# Designing a minibinder against a bacterial response regulator

The target is a bacterial two-component system response regulator.

Target sequence: MKKILCVDDEPGILKVVEVVFQLEGFEVHTALSGYEMFEKLQSLTPDIILLDVLMPGMDGFEVCQKLKAEKETEKIPVVMFSVRCDIKDVERATQAGACRHIPKPVGMDNLVQQIKEVLKEMEQES

Starting binder sequence: SPELRLELARKIIRIYNEALPELKRLQEGAKGDEEFARLYKEHMKELRAQLDEAIKEYDAAAAQ

Every structure and outcome here is a computer prediction, and none comes from an assay.

## Around the target's V83 and P105

Were the binder to take on L to V at position 23, F to V at position 36 and I to F at position 55, the result would be a predicted loss of binding. The binder's F36 rests on the target's V83 and P105, whereas V36 only grazes V83. Its V23 keeps the contact with target P105, and F55 adds target V16 to K15. Thinner packing at 36 is a plausible cause, though the swaps are not separated. The starting design remains the parent, the best design so far and the base for the next variant.

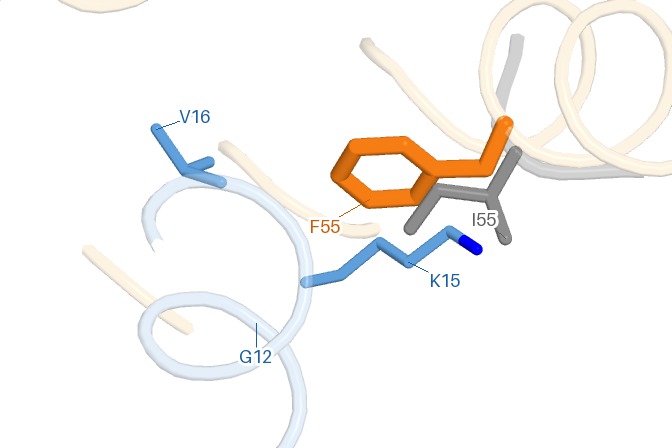
I to F at position 55 near target G12, K15 and V16, with the old side chain gray, the new one orange and target residues blue. Only one of the repeated predictions is pictured each time, with dashes for its possible hydrogen bonds; some don't hold up in repeat predictions, and the text doesn't count them.

Adding Y to I at position 40 should make binding much weaker. On the binder's second helix, Y40 lies against the target's V83 and K104. Isoleucine hardly reaches V83 and loses K104, suggesting that a hydrophobic side chain needs the ring's reach to fill this space.

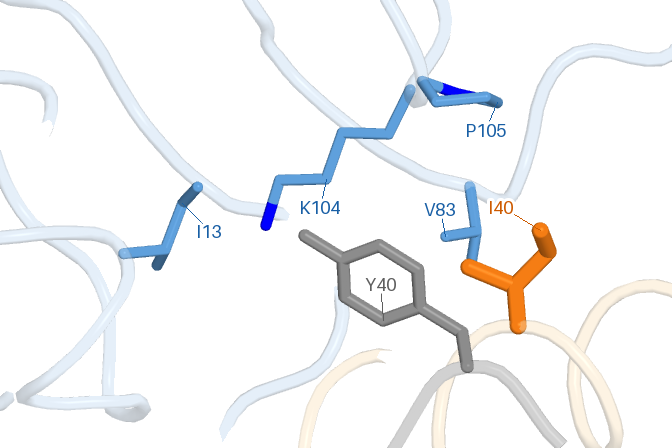
Y to I at position 40, with target I13, V83, K104 and P105.

If L to W at position 6, K to I at position 24 and Y to R at position 40 are introduced, the predicted verdict is severe impairment. The variant has no reliable bound arrangement to inspect. The parent's L6 and K24 only brush the target, so losing Y40 is the likeliest explanation.

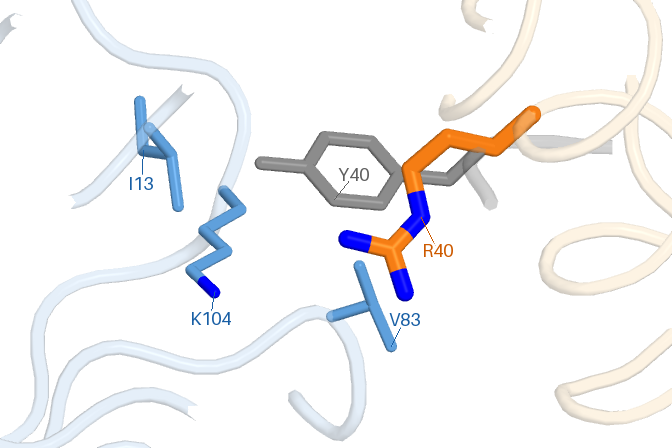
Y to R at position 40, overlaid on the parent's pose, with target I13, V83 and K104.

With A to H at position 37 and Y to A at position 40, predicted affinity falls sharply. The binder's H37 settles against target L54 and V83, which alanine only skimmed, but A40 makes no lasting contact. The new packing apparently cannot replace the tyrosine's.

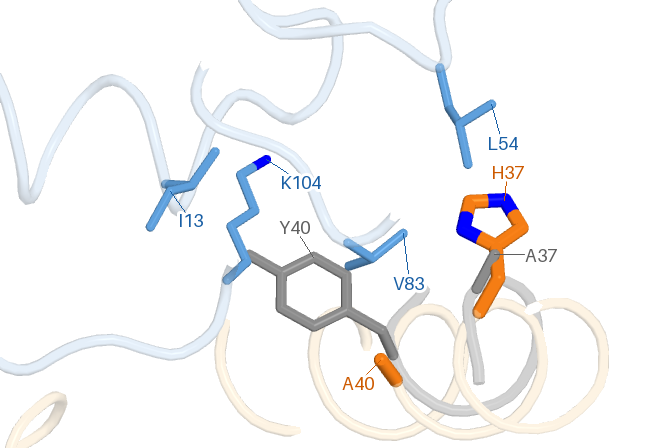
Y to A at position 40 and A to H at position 37, with target I13, L54, V83 and K104.

The expected outcome of Q to F at position 27 is a loss of binding. On the first helix, the binder's Q27 hydrogen-bonds to the backbone of target K104. Phenylalanine lies against target C85 and P105 but cannot make that bond, so this spot may suit a polar tip better than a ring.

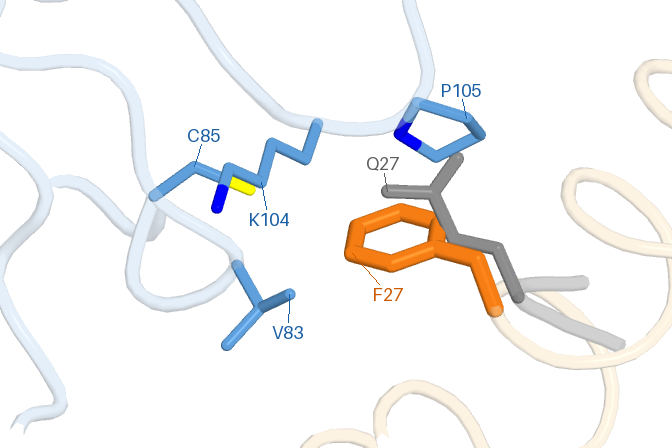
Q to F at position 27, with target V83, C85, K104 and P105.

## Along the target's helix from P11 to L23

Were the binder to take on A to Y at position 9, the result would be a large predicted loss of binding. The binder's A9, early in the first helix, sits against target L23. With tyrosine, no dependable pose emerges, perhaps because there is too little room for a ring.

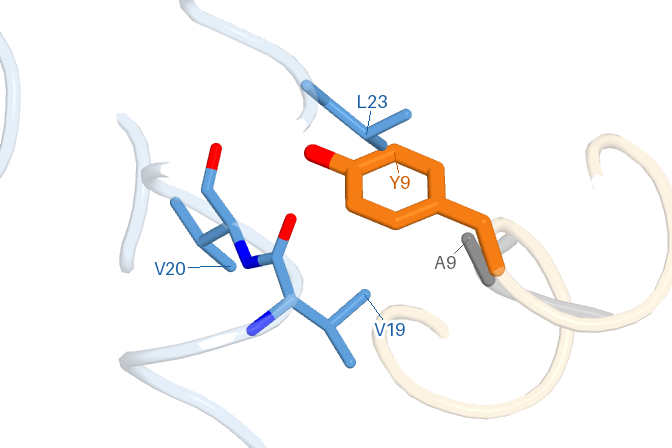
A to Y at position 9, overlaid on the parent's pose, with target V19, V20 and L23.

Adding L to I at position 51 should make binding tighter. The binder's L51, on the second helix, contacts target G12, and isoleucine reaches K15 as well. Branching closer to the backbone may fit this surface better. Other contacts shift too, and the gain comes despite losing the bond from binder Q27 to target K104, so that bond is not indispensable. This variant becomes the parent.

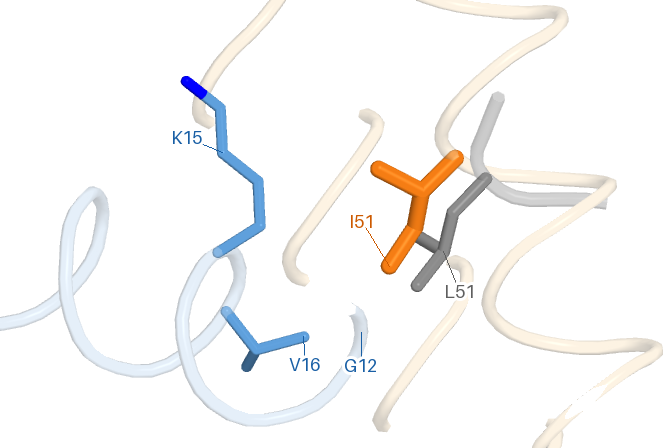
L to I at position 51, with target G12, K15 and V16.

If E to D at position 34 and R to E at position 48 are introduced, the predicted verdict is improvement. The binder's E34 had no stable partner, but D34 forms a salt bridge with target R84. Its E48 lies on target P11 and G12 as arginine did, and an acid may be more welcome near the target's positive K15. The bond from binder Q27 to target K104 also returns. Either swap could be responsible, and both pass into the new parent.

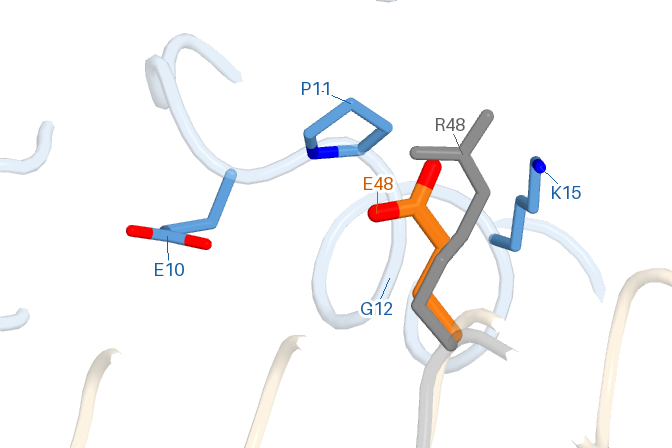
R to E at position 48, with target E10, P11, G12 and K15.

With A to V at position 9, Y to M at position 16 and L to F at position 23, predicted affinity drops steeply. The binder's Y16 contacts target I13, V16 and M108 and hydrogen-bonds to the backbone of V106. Methionine gives up I13 and the bond. Binder V9 adds target L23 to V19 and F23 stays on target P105, but binder I13 loses target V19 and V20. Removing the tyrosine may be the main cost, although added bulk elsewhere could contribute.

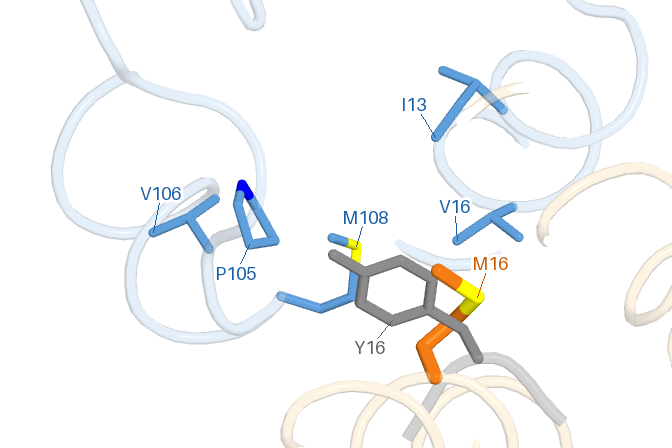
Y to M at position 16, with target I13, V16, P105, V106 and M108.

## Beside the target's loops

The expected outcome of K to E at position 24 is no real change in binding. Either side chain only grazes target P105, so charge seems unimportant at this edge of the first helix. The parent keeps K24.

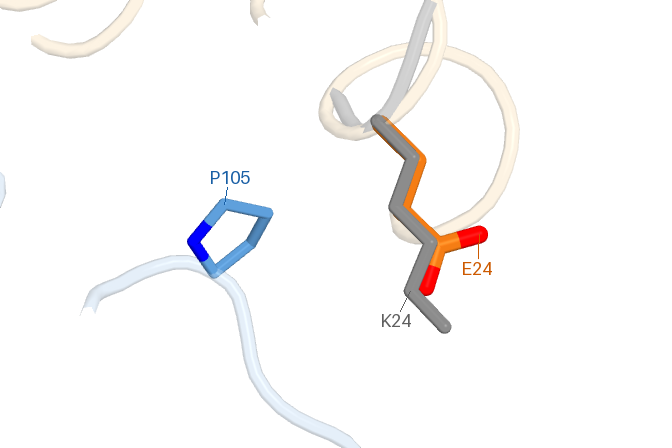
K to E at position 24, with target P105.

Were the binder to take on K to M at position 24, the result would be a predicted loss of binding. Methionine sits more fully on target P105, but binder Y16 loses target I13, and binder Q27 moves its backbone bond from target K104 to V83. Similar losses accompanied the favorable swap at 51, so the contacts do not clearly explain this result.

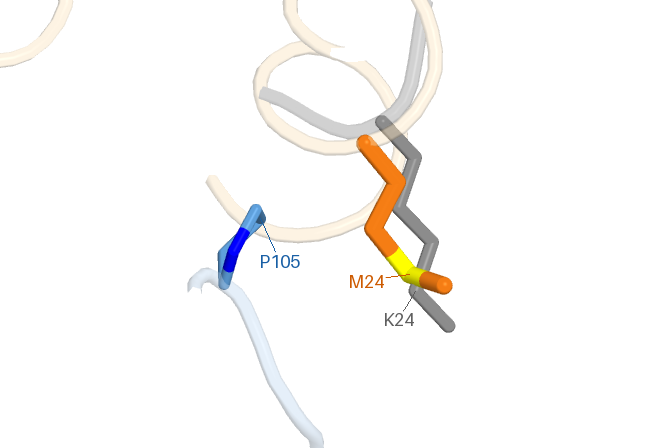
K to M at position 24, with target P105.

Adding L to R at position 20, D to W at position 34 and F to Y at position 36 should make binding far weaker. The binder's R20 keeps leucine's contacts with target P105 and V106 and adds G107, but brings a charge to a nonpolar patch. Its W34 loses the bridge to target R84, and Y36 comes away from target V83 and P105. Any of these could contribute.

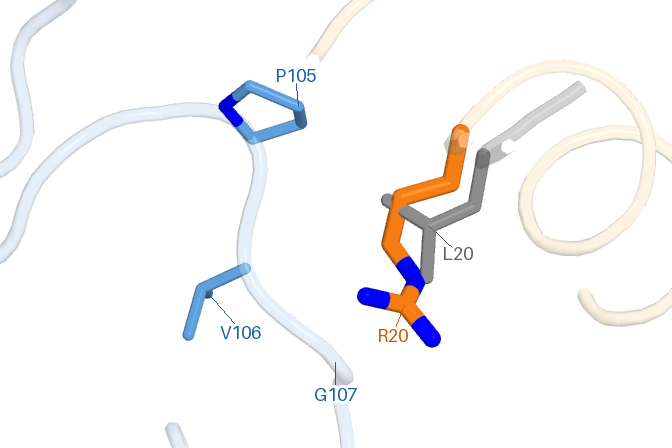
L to R at position 20, with target P105, V106 and G107.

If D to P at position 33 and D to E at position 34 are introduced, the predicted verdict is strong impairment. The binder's D33 lies against target R84 and hydrogen-bonds to the backbone of C85, though it sits near the like charges of D86 and D89. Proline removes that repulsion but loses the bond and scarcely meets R84. Binder E34 keeps its charge yet forms no bridge, suggesting that side-chain length matters there.

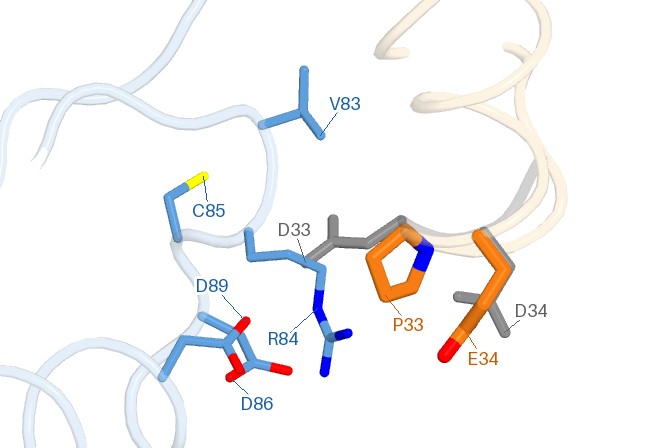
D to P at position 33 and D to E at position 34, with target V83, R84, C85, D86 and D89.

With L to F at position 20, L to N at position 47 and I to V at position 51, predicted affinity falls a long way. The binder's F20 adds target G107 to P105 and V106. However, N47 loses leucine's contact with target G12 and only brushes V16, while the shorter V51 lets go of target K15. The second helix probably suffers from this lost packing, though the ring at 20 may also fit poorly.

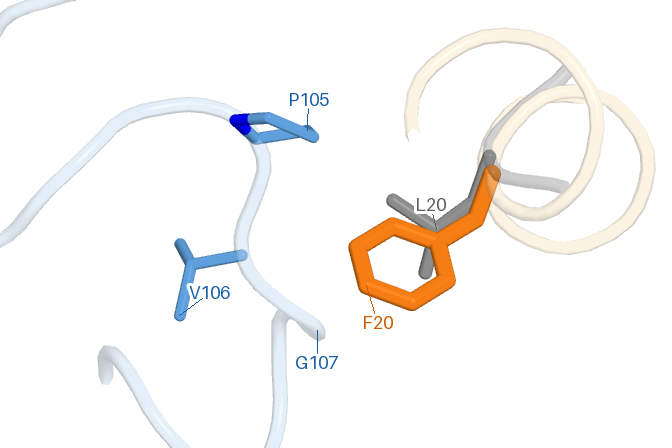
L to F at position 20, with target P105, V106 and G107.

The expected outcome of Y to R at position 40 and M to I at position 44 is a large loss of binding. The parent's M44 rests on target I13, and its Y40 on target V83 and K104, but the variant has no trustworthy pose. The result fits the other replacements of Y40, although the share of I44 is unknown.

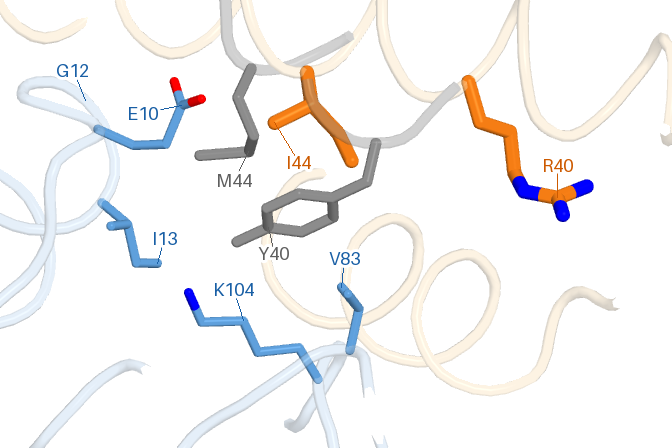
Y to R at position 40 and M to I at position 44, overlaid on the parent's pose, with target E10, G12, I13, V83 and K104.

Were the binder to take on D to Y at position 34, the result would be a predicted loss of binding. The bridge to target R84 disappears, and tyrosine finds no lasting partner. Because this swap comes alone, it is the clearest evidence that the binder's D34 contributes.

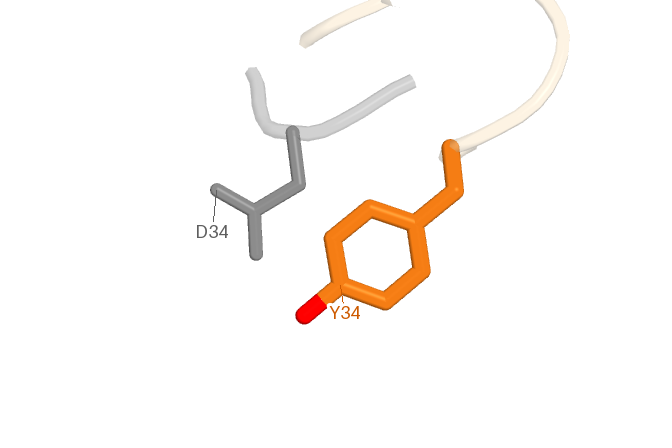
D to Y at position 34, with the parent overlaid on the new pose and no target residue near enough to draw.

## Across both binder helices

Adding K to G at position 24, L to A at position 47 and I to L at position 55 should make binding weaker. The binder's A47 loses target G12, while L55 stays on target K15. Its G24 still only skims target P105, but glycine can loosen a helix, which might explain why binder L20 leaves target P105 and V106.

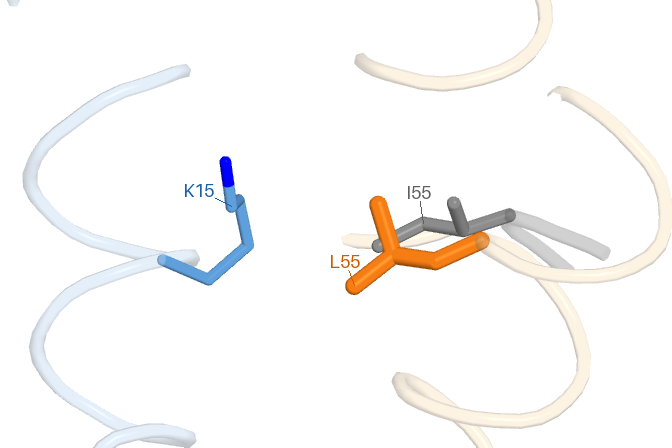
I to L at position 55, with target K15.

If Q to K at position 27, D to Q at position 33 and D to E at position 59 are introduced, the predicted verdict is improvement. The binder's K27 keeps the bond to the backbone of target K104 and adds packing on P105. Its neutral Q33 retains target R84 and C85 and now hydrogen-bonds to D86 and D89, where aspartate faced like charges. Neither residue at 59 holds a steady contact. Trading repulsion for hydrogen bonds is a likely benefit, but no variant isolates it. All three swaps enter the parent.

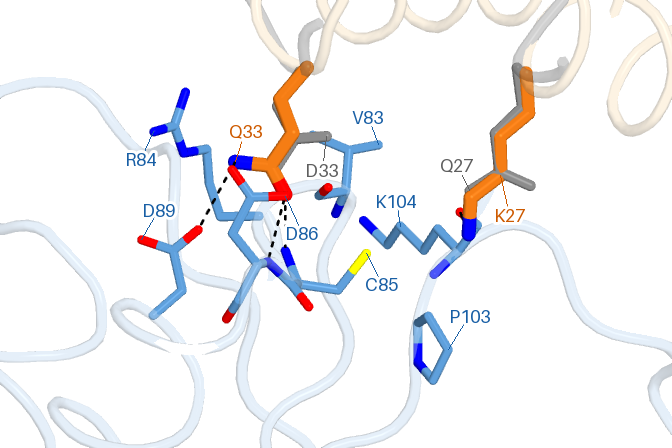
D to Q at position 33 and Q to K at position 27, with target V83, R84, C85, D86, D89, P103 and K104.

With M to L at position 44, predicted affinity holds steady. Both side chains rest on target I13, so either seems to supply enough hydrophobic surface. The parent keeps M44.

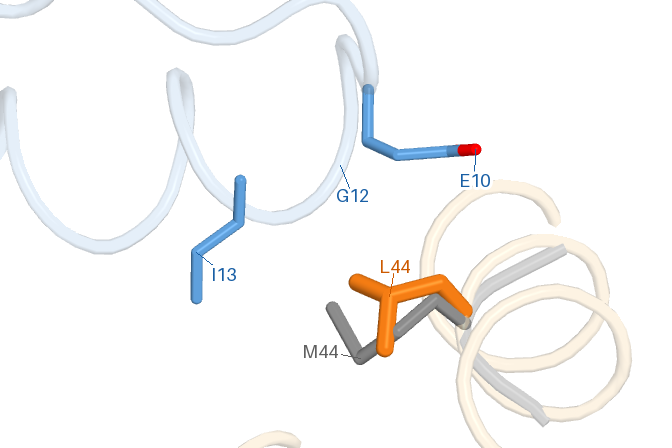
M to L at position 44, with target E10, G12 and I13.

## What the target wants from a binder

The best design carries K27, Q33, D34, E48, I51 and E59. It has a confidently modelled interface and is predicted to bind far better than the starting design.

Final binder sequence: SPELRLELARKIIRIYNEALPELKRLKEGAKGQDEFARLYKEHMKELEAQIDEAIKEYEAAAAQ

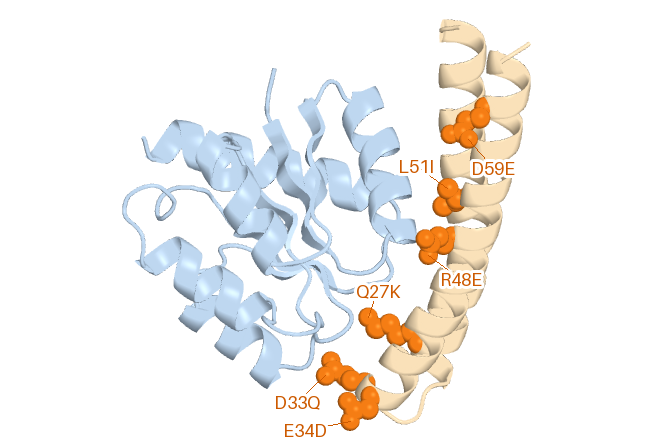
The final complex, with the target pale blue, the binder pale orange and side chains that differ from the start as orange spheres.

The predictions favor an aromatic and hydrophobic center. Binder Y40, against target V83 and K104, has the strongest support, since every variant replacing it fares far worse. Binder Y16, on target V16, M108 and the V106 backbone, and F36, on target V83 and P105, also look worth keeping, though they change only alongside other swaps. Binder I12, I13, L20 and L23 complete the first helix's nonpolar face. Isoleucine is favored over leucine at 51, and methionine or leucine serves at 44.

Around that center, the predictions favor polar side chains matched to their neighbors. A short acid at binder position 34 pairs with target R84, a neutral amide at 33 bonds to target D86 and D89, and lysine at 27 reaches the target's K104 backbone. In the final model, binder E48 and D52 form salt bridges with target K15, and binder K41 with target D9 and E10.

The predictions argue against tyrosine at binder positions 9 and 34, phenylalanine at 27 and methionine at 24, and more tentatively against shrinking 36, 47 or 51. Several variants add contacts and still rank lower, so judge a new contact together with whatever it displaces.